The target is archaeal elongation factor 1-beta.

Target sequence: MGKVAAVYNMVPESPEINPEDIVKAIPSVLPDGVGVNNVVIKPFAFGLKIIEVTCIMDDAAGIIEKLEEALRSIPNVQSVENTMVTLI

Starting nanobody, numbered sequentially along its chain: EVKLVESGGGLVQPGGSLRLSCAASGGSSIVISDGWYRQTPGKQRDLVADILSNGNKNYGDSVKGRFTISRDNTKNTVYLQMNSLKPEDTAVYYCARKELKPNGGEWTTETYWGQGTQVTVSS

A model of the two together, with the target as the first chain:
């Protein structure tokens, strides 16, 4: 059973949201066995910033969706999209 | 930079108990977890127990029910209570802290390790 790296894009609800507040919440919502590797805050559109999160986990059924739902549970997050999954 | 100072290791008879402590100082980043790992010669470090920033705890299968991890945030200290010790628990125990740290426009996970403390369970 190998390890998986997964990348998610998180979009805040409005430009008024400080993206660092979302970053600070990430470790507290991760499912068991999932670790955060890095987070990048990038310009996106219309004054919004996008938060790119890379996580490392054991390859297990449903883990990608479970992590996506966990990230979406963070306050002030409009959307979460998985953009990459890589065996490592 | 986080500095971790371990204490509490030693020699104990089977069935005995030990309490390991790990005092953390420094650091200004987002804490992901504090934990204990152990290593025997010729093997990789195995997770013994960790406690996440949200308070959730995880245990290795071989120690469930016998070991308890706890954290005292006022002392910035993590404890591992080891009960019902077995010879198989003999190992070097390492304290570890994972933090999410800013580096320019990127936040990355860094792991800090203690020096390790020997636990020996032998009659």
């Amino acid at each position: 059973m190998g390890k998986v790296a997964a990348v998610y894009n998180m979009v805040p609800e409005s430009p008024e949201i400080n993206p660092e507040d979302i970053v600070k919440a990430i470790p507290s919502v991760l499912p068991d066995g999932v670790g955060v590797n890095n987070v990048v805050i990038k310009p996106f559109a219309f004054g919004l910033k996008i938060i790119e999160v890379t996580c490392i986990m054991d390859d297990a059924a449903g883990i990608i969706e479970k992590l996506e739902e966990a990230l979406r549970s963070i306050p002030n997050v409009q959307s979460v999209e998985n953009t990459m999954v890589t065996l490592i | 930079e986080v500095k971790l100072v371990e204490s509490g290791g030693g020699l104990v008879q089977p069935g005995g108990s030990l309490r390991l402590s790990c005092a953390a100082s420094g650091g200004s980043s987002i804490v992901i977890s504090d934990g204990w790992y152990r290593q025997t010669p010729g093997k990789q470090r195995d997770l013994v127990a960790d406690i996440l920033s949200n308070g959730n705890k995880n245990y290795g299968d071989s120690v469930k029910g016998r070991f308890t991890i706890s954290r005292d945030n006022t002392k910035n200290t993590v404890y591992l209570q080891m009960n019902s010790l077995k010879p198989e628990d003999t190992a070097v125990y390492y304290c570890a802290r994972k933090e999410l740290k800013p580096n320019g426009g990127e936040w990355t996970t860094e792991t800090y390790w203690g020096q390790g403390t020997q636990v020996t369970v032998s009659s």

Every structure and outcome here reflects a computed prediction of the interface, and none comes from a laboratory measurement.

## Step 1: Asn56 to Ser

The replacement Asn56 to Ser, in CDR2, is probably indistinguishable in predicted binding from the reference, meaning the best design so far. Serine gains a hydrogen bond to target Asp32, but binder Asn54 loses its bond to target Ser28, and binder Thr109 stops resting against target Asn37. These changes may cancel out, and the starting design stays.

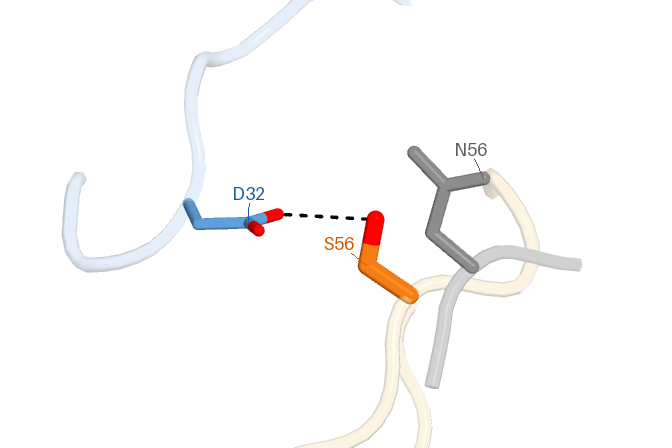
Binder Asn56 to Ser, with the old side chain in gray, the new one in orange and target Asp32 in blue. In every panel, a dashed line is a polar contact in that particular model; the text follows the consensus of the predictions, so the two can differ.

## Step 2: Thr109 to Trp

Assuming the binder acquires Thr109 to Trp in CDR3, the complex is predicted to be less stable. Threonine hydrogen-bonds to the backbone of target Val36 and Asn37, whereas the variant cannot be placed reliably. A bulky indole may fit poorly so close to the target strand, and threonine is kept.

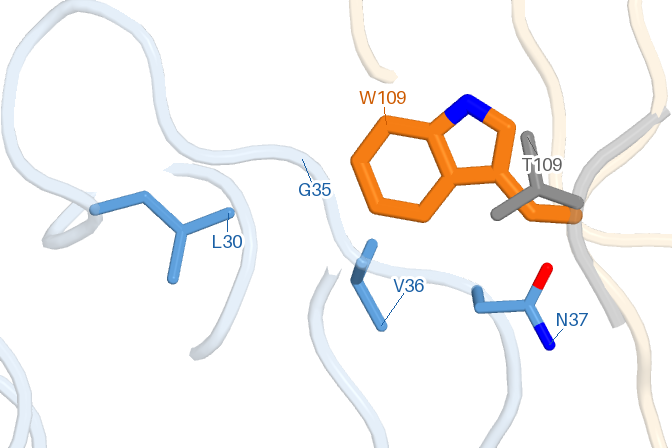
Binder Thr109 to Trp, overlaid on the earlier design's pose, with target Leu30, Gly35, Val36 and Asn37.

## Step 3: Asn54 to Met

The Asn54 to Met variant is predicted to bind less strongly. This CDR2 asparagine lies against Ser28 in the target helix and hydrogen-bonds to its backbone. Methionine lacks the amide for that bond, a possible explanation, although the variant's position is too uncertain to confirm it. Asparagine stays.

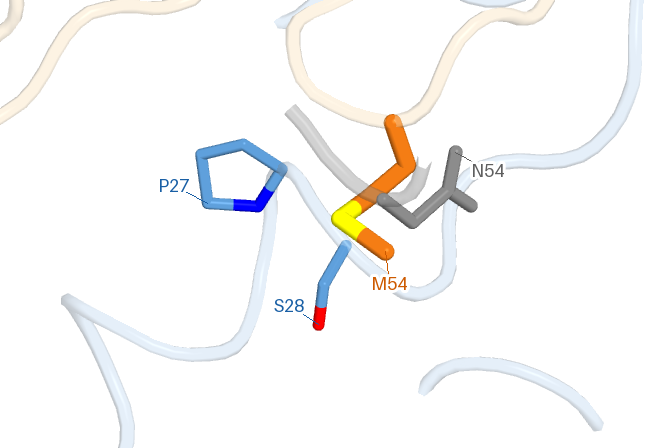
Binder Asn54 to Met beside target Pro27 and Ser28.

## Step 4: Glu106 to Thr

If Glu106 to Thr is introduced into CDR3, binding is expected to improve, and this variant becomes the reference. Threonine keeps the contact with target Val40 but gives up glutamate's hydrogen bond to target Asn38, while binder Thr109 loses its packing against target Asn37. Those losses do not explain the gain. Threonine's preference for an extended backbone may help CDR3 lie along the target strand.

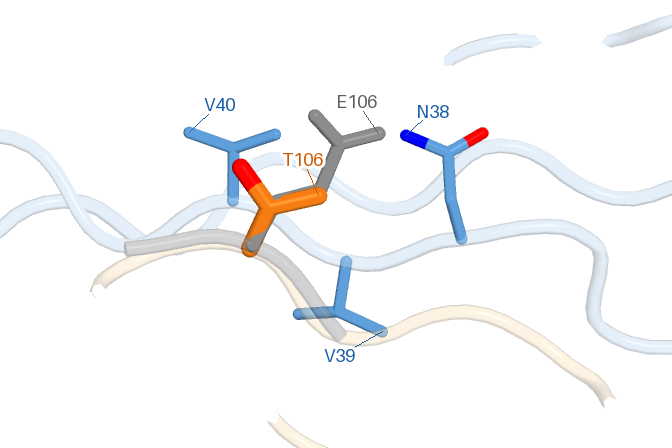
Binder Glu106 to Thr with target Asn38, Val39 and Val40.

## Step 5: Leu52 to Arg

The bottom line on Leu52 to Arg is improved predicted binding, so it is carried forward. Leucine at this CDR2 position has no consistent contact with the target, while arginine hydrogen-bonds to the backbone of target Pro31 and Val34. Its long side chain ends in hydrogen-bond donors, which plausibly suit the carbonyls where the target's loop runs into a strand.

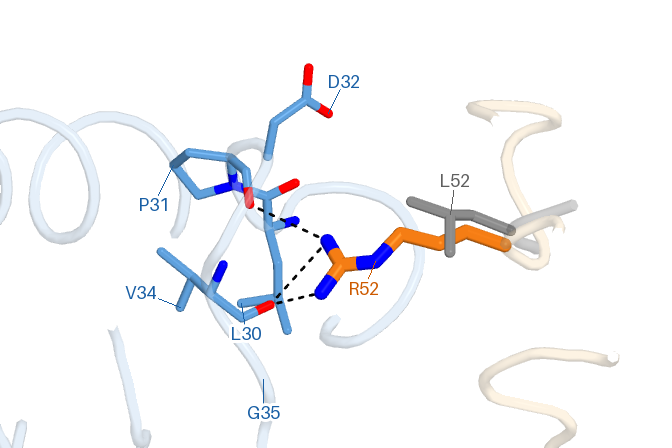
Binder Leu52 to Arg with target Leu30, Pro31, Asp32, Val34 and Gly35.

## Step 6: Leu100 to Ala

With Leu100 to Ala, modelled binding is far looser than in the reference. This CDR3 leucine sits against target Val36 and Val39, and without it no dependable binding arrangement emerges. Alanine's methyl group is probably too small to cover that hydrophobic patch. Leucine is retained.

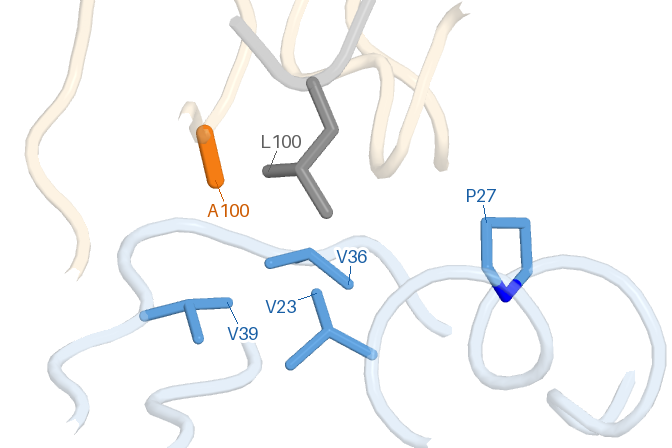
Binder Leu100 to Ala among target Val23, Pro27, Val36 and Val39.

## Step 7: Ile30 to Asp

Assuming CDR1 takes on Ile30 to Asp, the computed complex is less stable. Isoleucine lies across Val23, Lys24 and Pro27 of the target helix, whereas aspartate only grazes Lys24, despite their opposite charges. The lost nonpolar contact seems to outweigh gains elsewhere, such as binder Trp107 meeting target Ile41. Isoleucine stays.

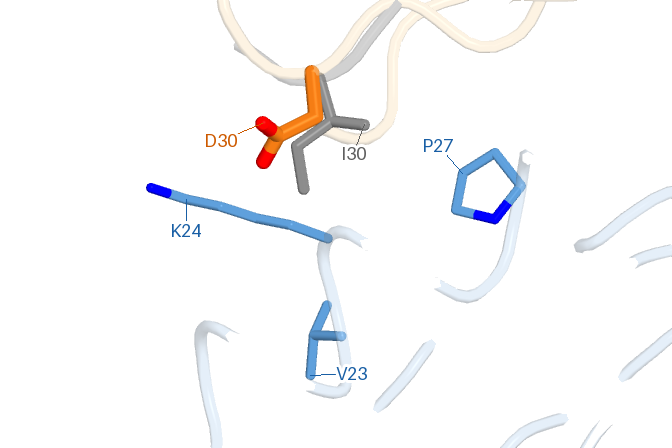
Binder Ile30 to Asp facing target Val23, Lys24 and Pro27.

## Step 8: Ser29 to Gly, Gly105 to Asp, Thr108 to Asn

The variant combining Ser29 to Gly, Gly105 to Asp and Thr108 to Asn is predicted to bind far more strongly, and becomes the reference. In CDR3, Asp105 preserves glycine's backbone hydrogen bond with target Ile41 and adds packing against it. Before and after, CDR1 position 29 has no stable target contact, and CDR3 position 108 only brushes target Asn37 and Asn38.

Nearby, binder Leu100 takes over from binder Ile30 against target Pro27, and binder Trp107 trades packing against target Val39 for target Lys24. The interface may be settling into a better fit, but no single replacement can be credited.

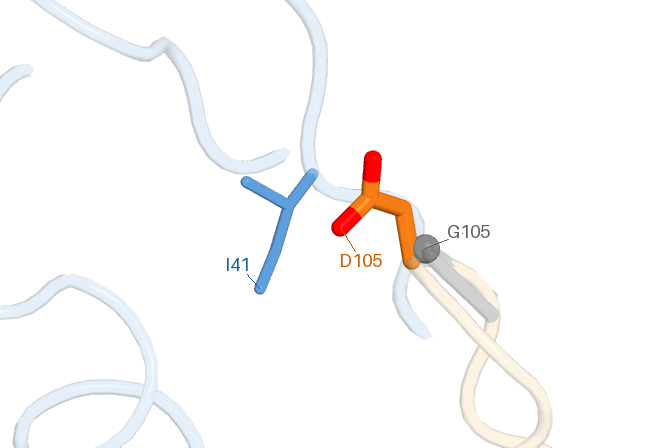
Binder Gly105 to Asp next to target Ile41.

## Step 9: Asp105 to Val

If Asp105 to Val is introduced, predicted binding stays about the same, and aspartate is kept. Both residues lean against target Ile41 and pair with its backbone. Since a nonpolar side chain serves about equally well, the negative charge appears unnecessary here.

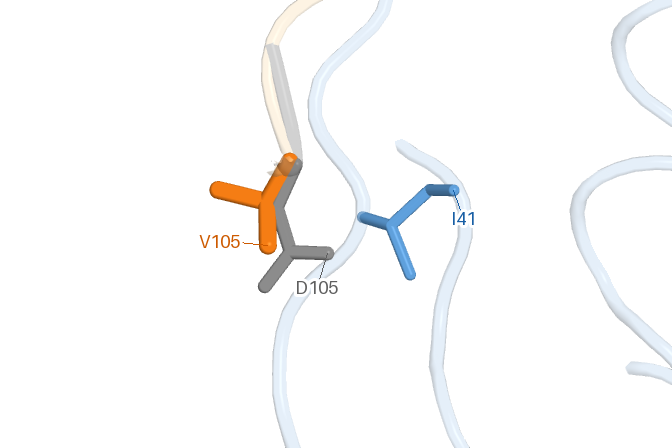
Binder Asp105 to Val next to target Ile41.

## Step 10: Arg52 to Thr

For Arg52 to Thr, the bottom line is poorer predicted binding. The hydrogen bonds to target Pro31 and Val34 disappear, probably because threonine's hydroxyl cannot reach that far. Binder Leu100 also loses contact with target Val36, while binder Asn56 settles against target Asp32. The reference keeps arginine.

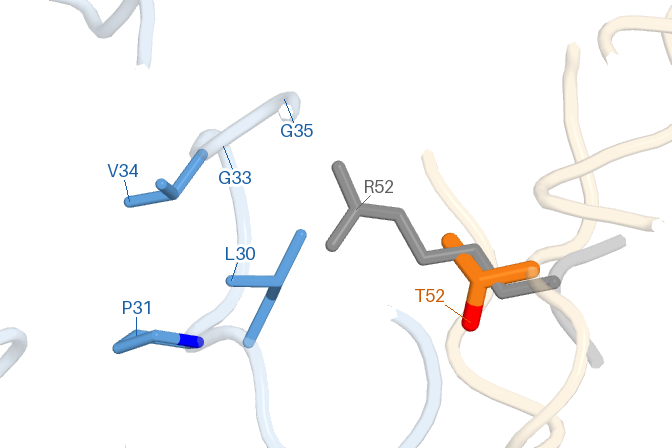
Binder Arg52 to Thr with target Leu30, Pro31, Gly33, Val34 and Gly35.

## Step 11: Arg52 to Ser

Arg52 to Ser is flagged by the prediction as probably looser than the reference, and is not adopted. Like threonine, serine makes no lasting contact with the target. Polarity alone seems insufficient without the length to span the gap to the target backbone.

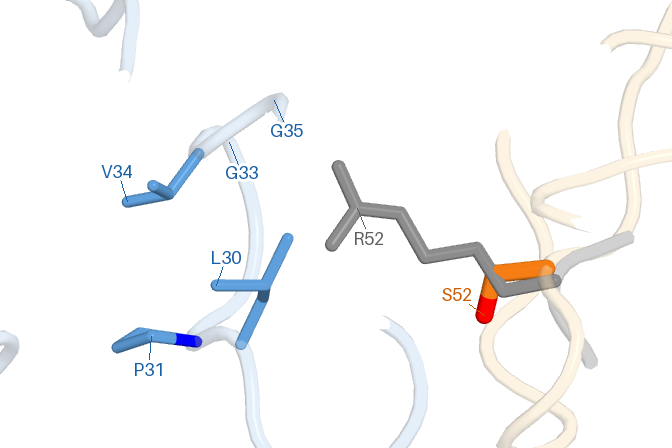
Binder Arg52 to Ser near target Pro31, Gly33 and Val34.

## Step 12: Ile30 to Leu, Leu100 to Phe, Thr109 to Tyr

Assuming the binder acquires Ile30 to Leu, Leu100 to Phe and Thr109 to Tyr together, the complex is expected to be far less stable. Binder Leu30 still meets target Lys24, and binder Phe100 adds target Val23 to the patch that leucine covers. Binder Tyr109, however, rests on target Val36 with none of threonine's hydrogen bonds to the strand.

Binder Arg52 also loses its bonds to target Pro31 and Val34, and binder Ile32 leaves target Val36. Trouble from bulk at binder position 109 would agree with step 2, but the effects cannot be separated. None of these replacements is kept.

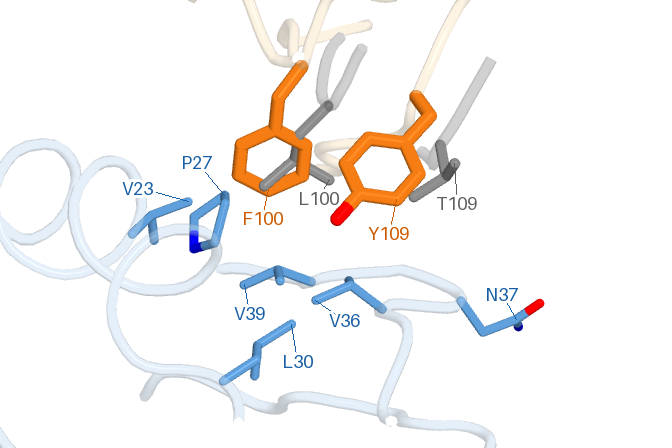
Binder Leu100 to Phe and Thr109 to Tyr with target Val23, Pro27, Leu30, Val36, Asn37 and Val39.

## Step 13: Arg52 to Leu

The Arg52 to Leu variant is computed to bind less strongly, so arginine remains. Restoring the starting residue removes the bonds to target Pro31 and Val34 and puts no steady contact in their place. This mirrors step 5 and suggests that arginine's advantage persists after the replacements of step 8.

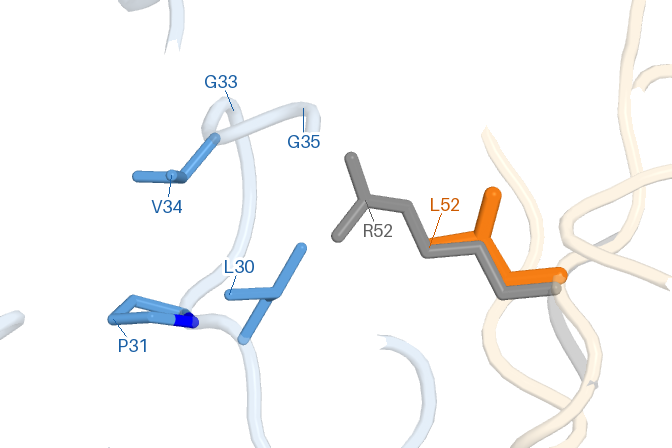
Binder Arg52 to Leu near target Pro31, Gly33 and Val34.

## Step 14: Asn56 to Leu

If Asn56 to Leu is introduced into CDR2, binding is expected to stay about the same. In the current reference, asparagine hydrogen-bonds to target Asp32, and leucine exchanges that bond for packing against the same residue. Together with step 1, this suggests a tolerant position. The reference is unchanged.

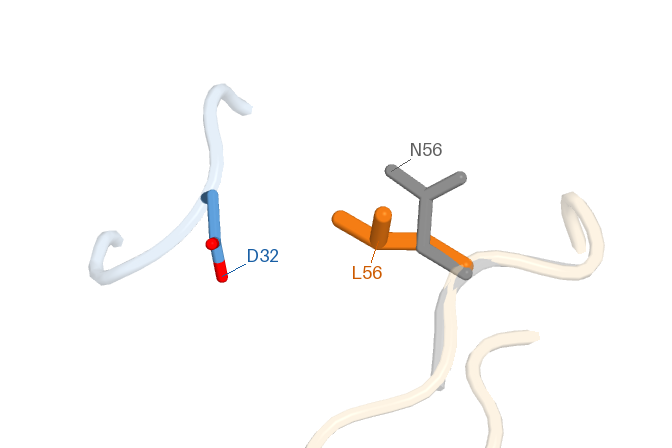
Binder Asn56 to Leu beside target Asp32.

## Step 15: Trp107 to Ser

The verdict on Trp107 to Ser is far poorer predicted binding. This CDR3 tryptophan covers Glu20, Val23 and Lys24 on the target helix while its backbone pairs with target Val39 in the strand. The serine variant finds no well-defined placement. Serine could in principle make the same backbone bond, so the missing ring is the likelier cause. Tryptophan stays.

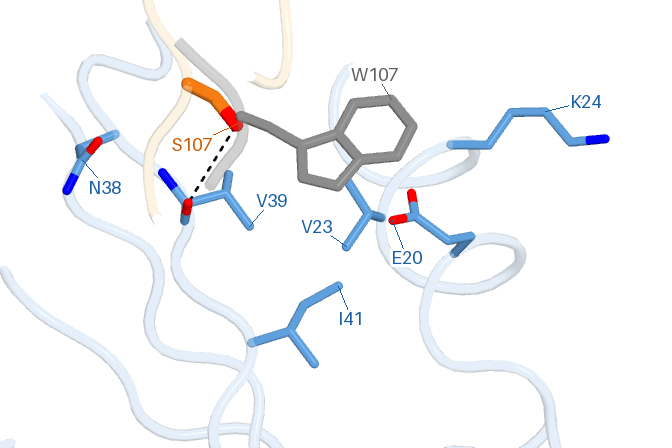
Binder Trp107 to Ser with target Glu20, Val23, Lys24, Asn38, Val39 and Ile41.

## Step 16: Leu100 to Met, Trp107 to Ile, Thr109 to Tyr

With Leu100 to Met, Trp107 to Ile and Thr109 to Tyr combined, modelled binding is far looser than in the reference, and the set is dropped. The original CDR3 residues supply much of the hydrophobic contact and strand pairing, and the variant cannot be positioned well enough to read new contacts. Steps 2 and 15 make binder positions 109 and 107 plausible causes, while methionine's own effect is unknown.

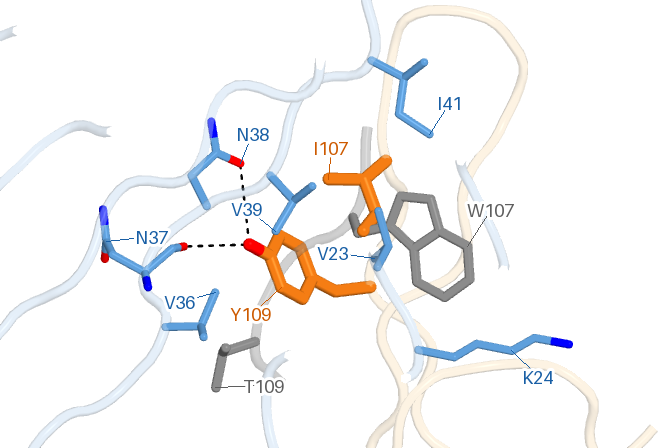
Binder Trp107 to Ile and Thr109 to Tyr with target Val23, Lys24, Val36 through Val39, and Ile41.

## Step 17: Ser53 to Arg

The Ser53 to Arg variant is predicted to bind about as strongly as the reference. In CDR2, serine only skims target Pro27 and Ser28, whereas arginine presses against both and hydrogen-bonds to Ser28. Binder Ile30 regains target Pro27, but binder Arg52 loses its bond to target Pro31, which may offset the additions. Serine stays.

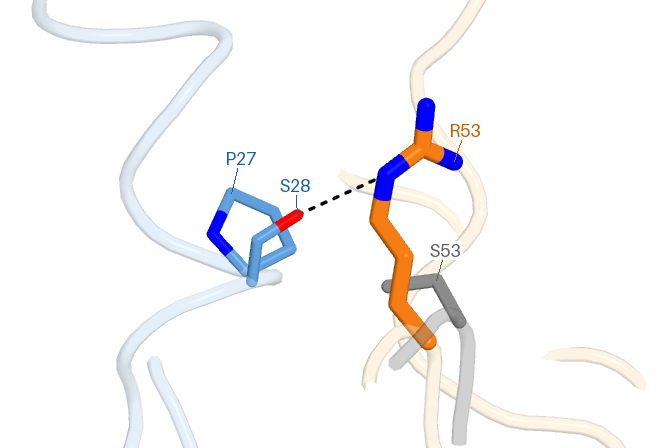
Binder Ser53 to Arg beside target Pro27 and Ser28.

## The resulting design and what the target favors

The best design is the reference from step 8, predicted to bind far better than the start. It carries Ser29 to Gly, Leu52 to Arg, Gly105 to Asp, Glu106 to Thr and Thr108 to Asn.

Final sequence: EVKLVESGGGLVQPGGSLRLSCAASGGSGIVISDGWYRQTPGKQRDLVADIRSNGNKNYGDSVKGRFTISRDNTKNTVYLQMNSLKPEDTAVYYCARKELKPNGDTWNTETYWGQGTQVTVSS

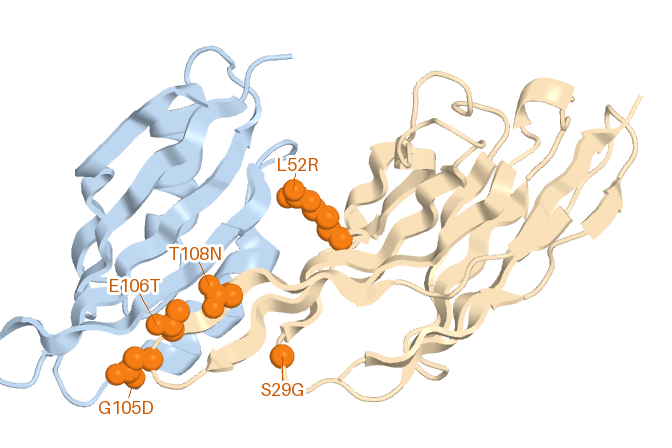
The whole final complex, with the target in pale blue, the binder in pale orange and the side chains that differ from the start as orange spheres.

The predictions favor hydrophobic cover over the target's helix and adjoining strand. On the binder, that means a large aromatic ring at 107, a leucine-sized side chain at 100 and a nonpolar residue such as isoleucine at 30. Binder Ile32 shares this patch but is untested.

They also favor a CDR3 whose backbone at 105, 107 and 109 pairs with target Ile41, Val39 and Asn37, respectively, with threonine preferred at binder positions 106 and 109. CDR2 does best with side chains that hydrogen-bond to the target backbone, namely the long Arg52 and the amide of Asn54. Binder positions 53, 56 and 105 tolerate the alternatives tried singly, without a predicted gain.

The binder changes to avoid, on these predictions, are small residues at 100 or 107, a bulky aromatic at 109, aspartate at 30, methionine at 54 and shorter side chains at 52.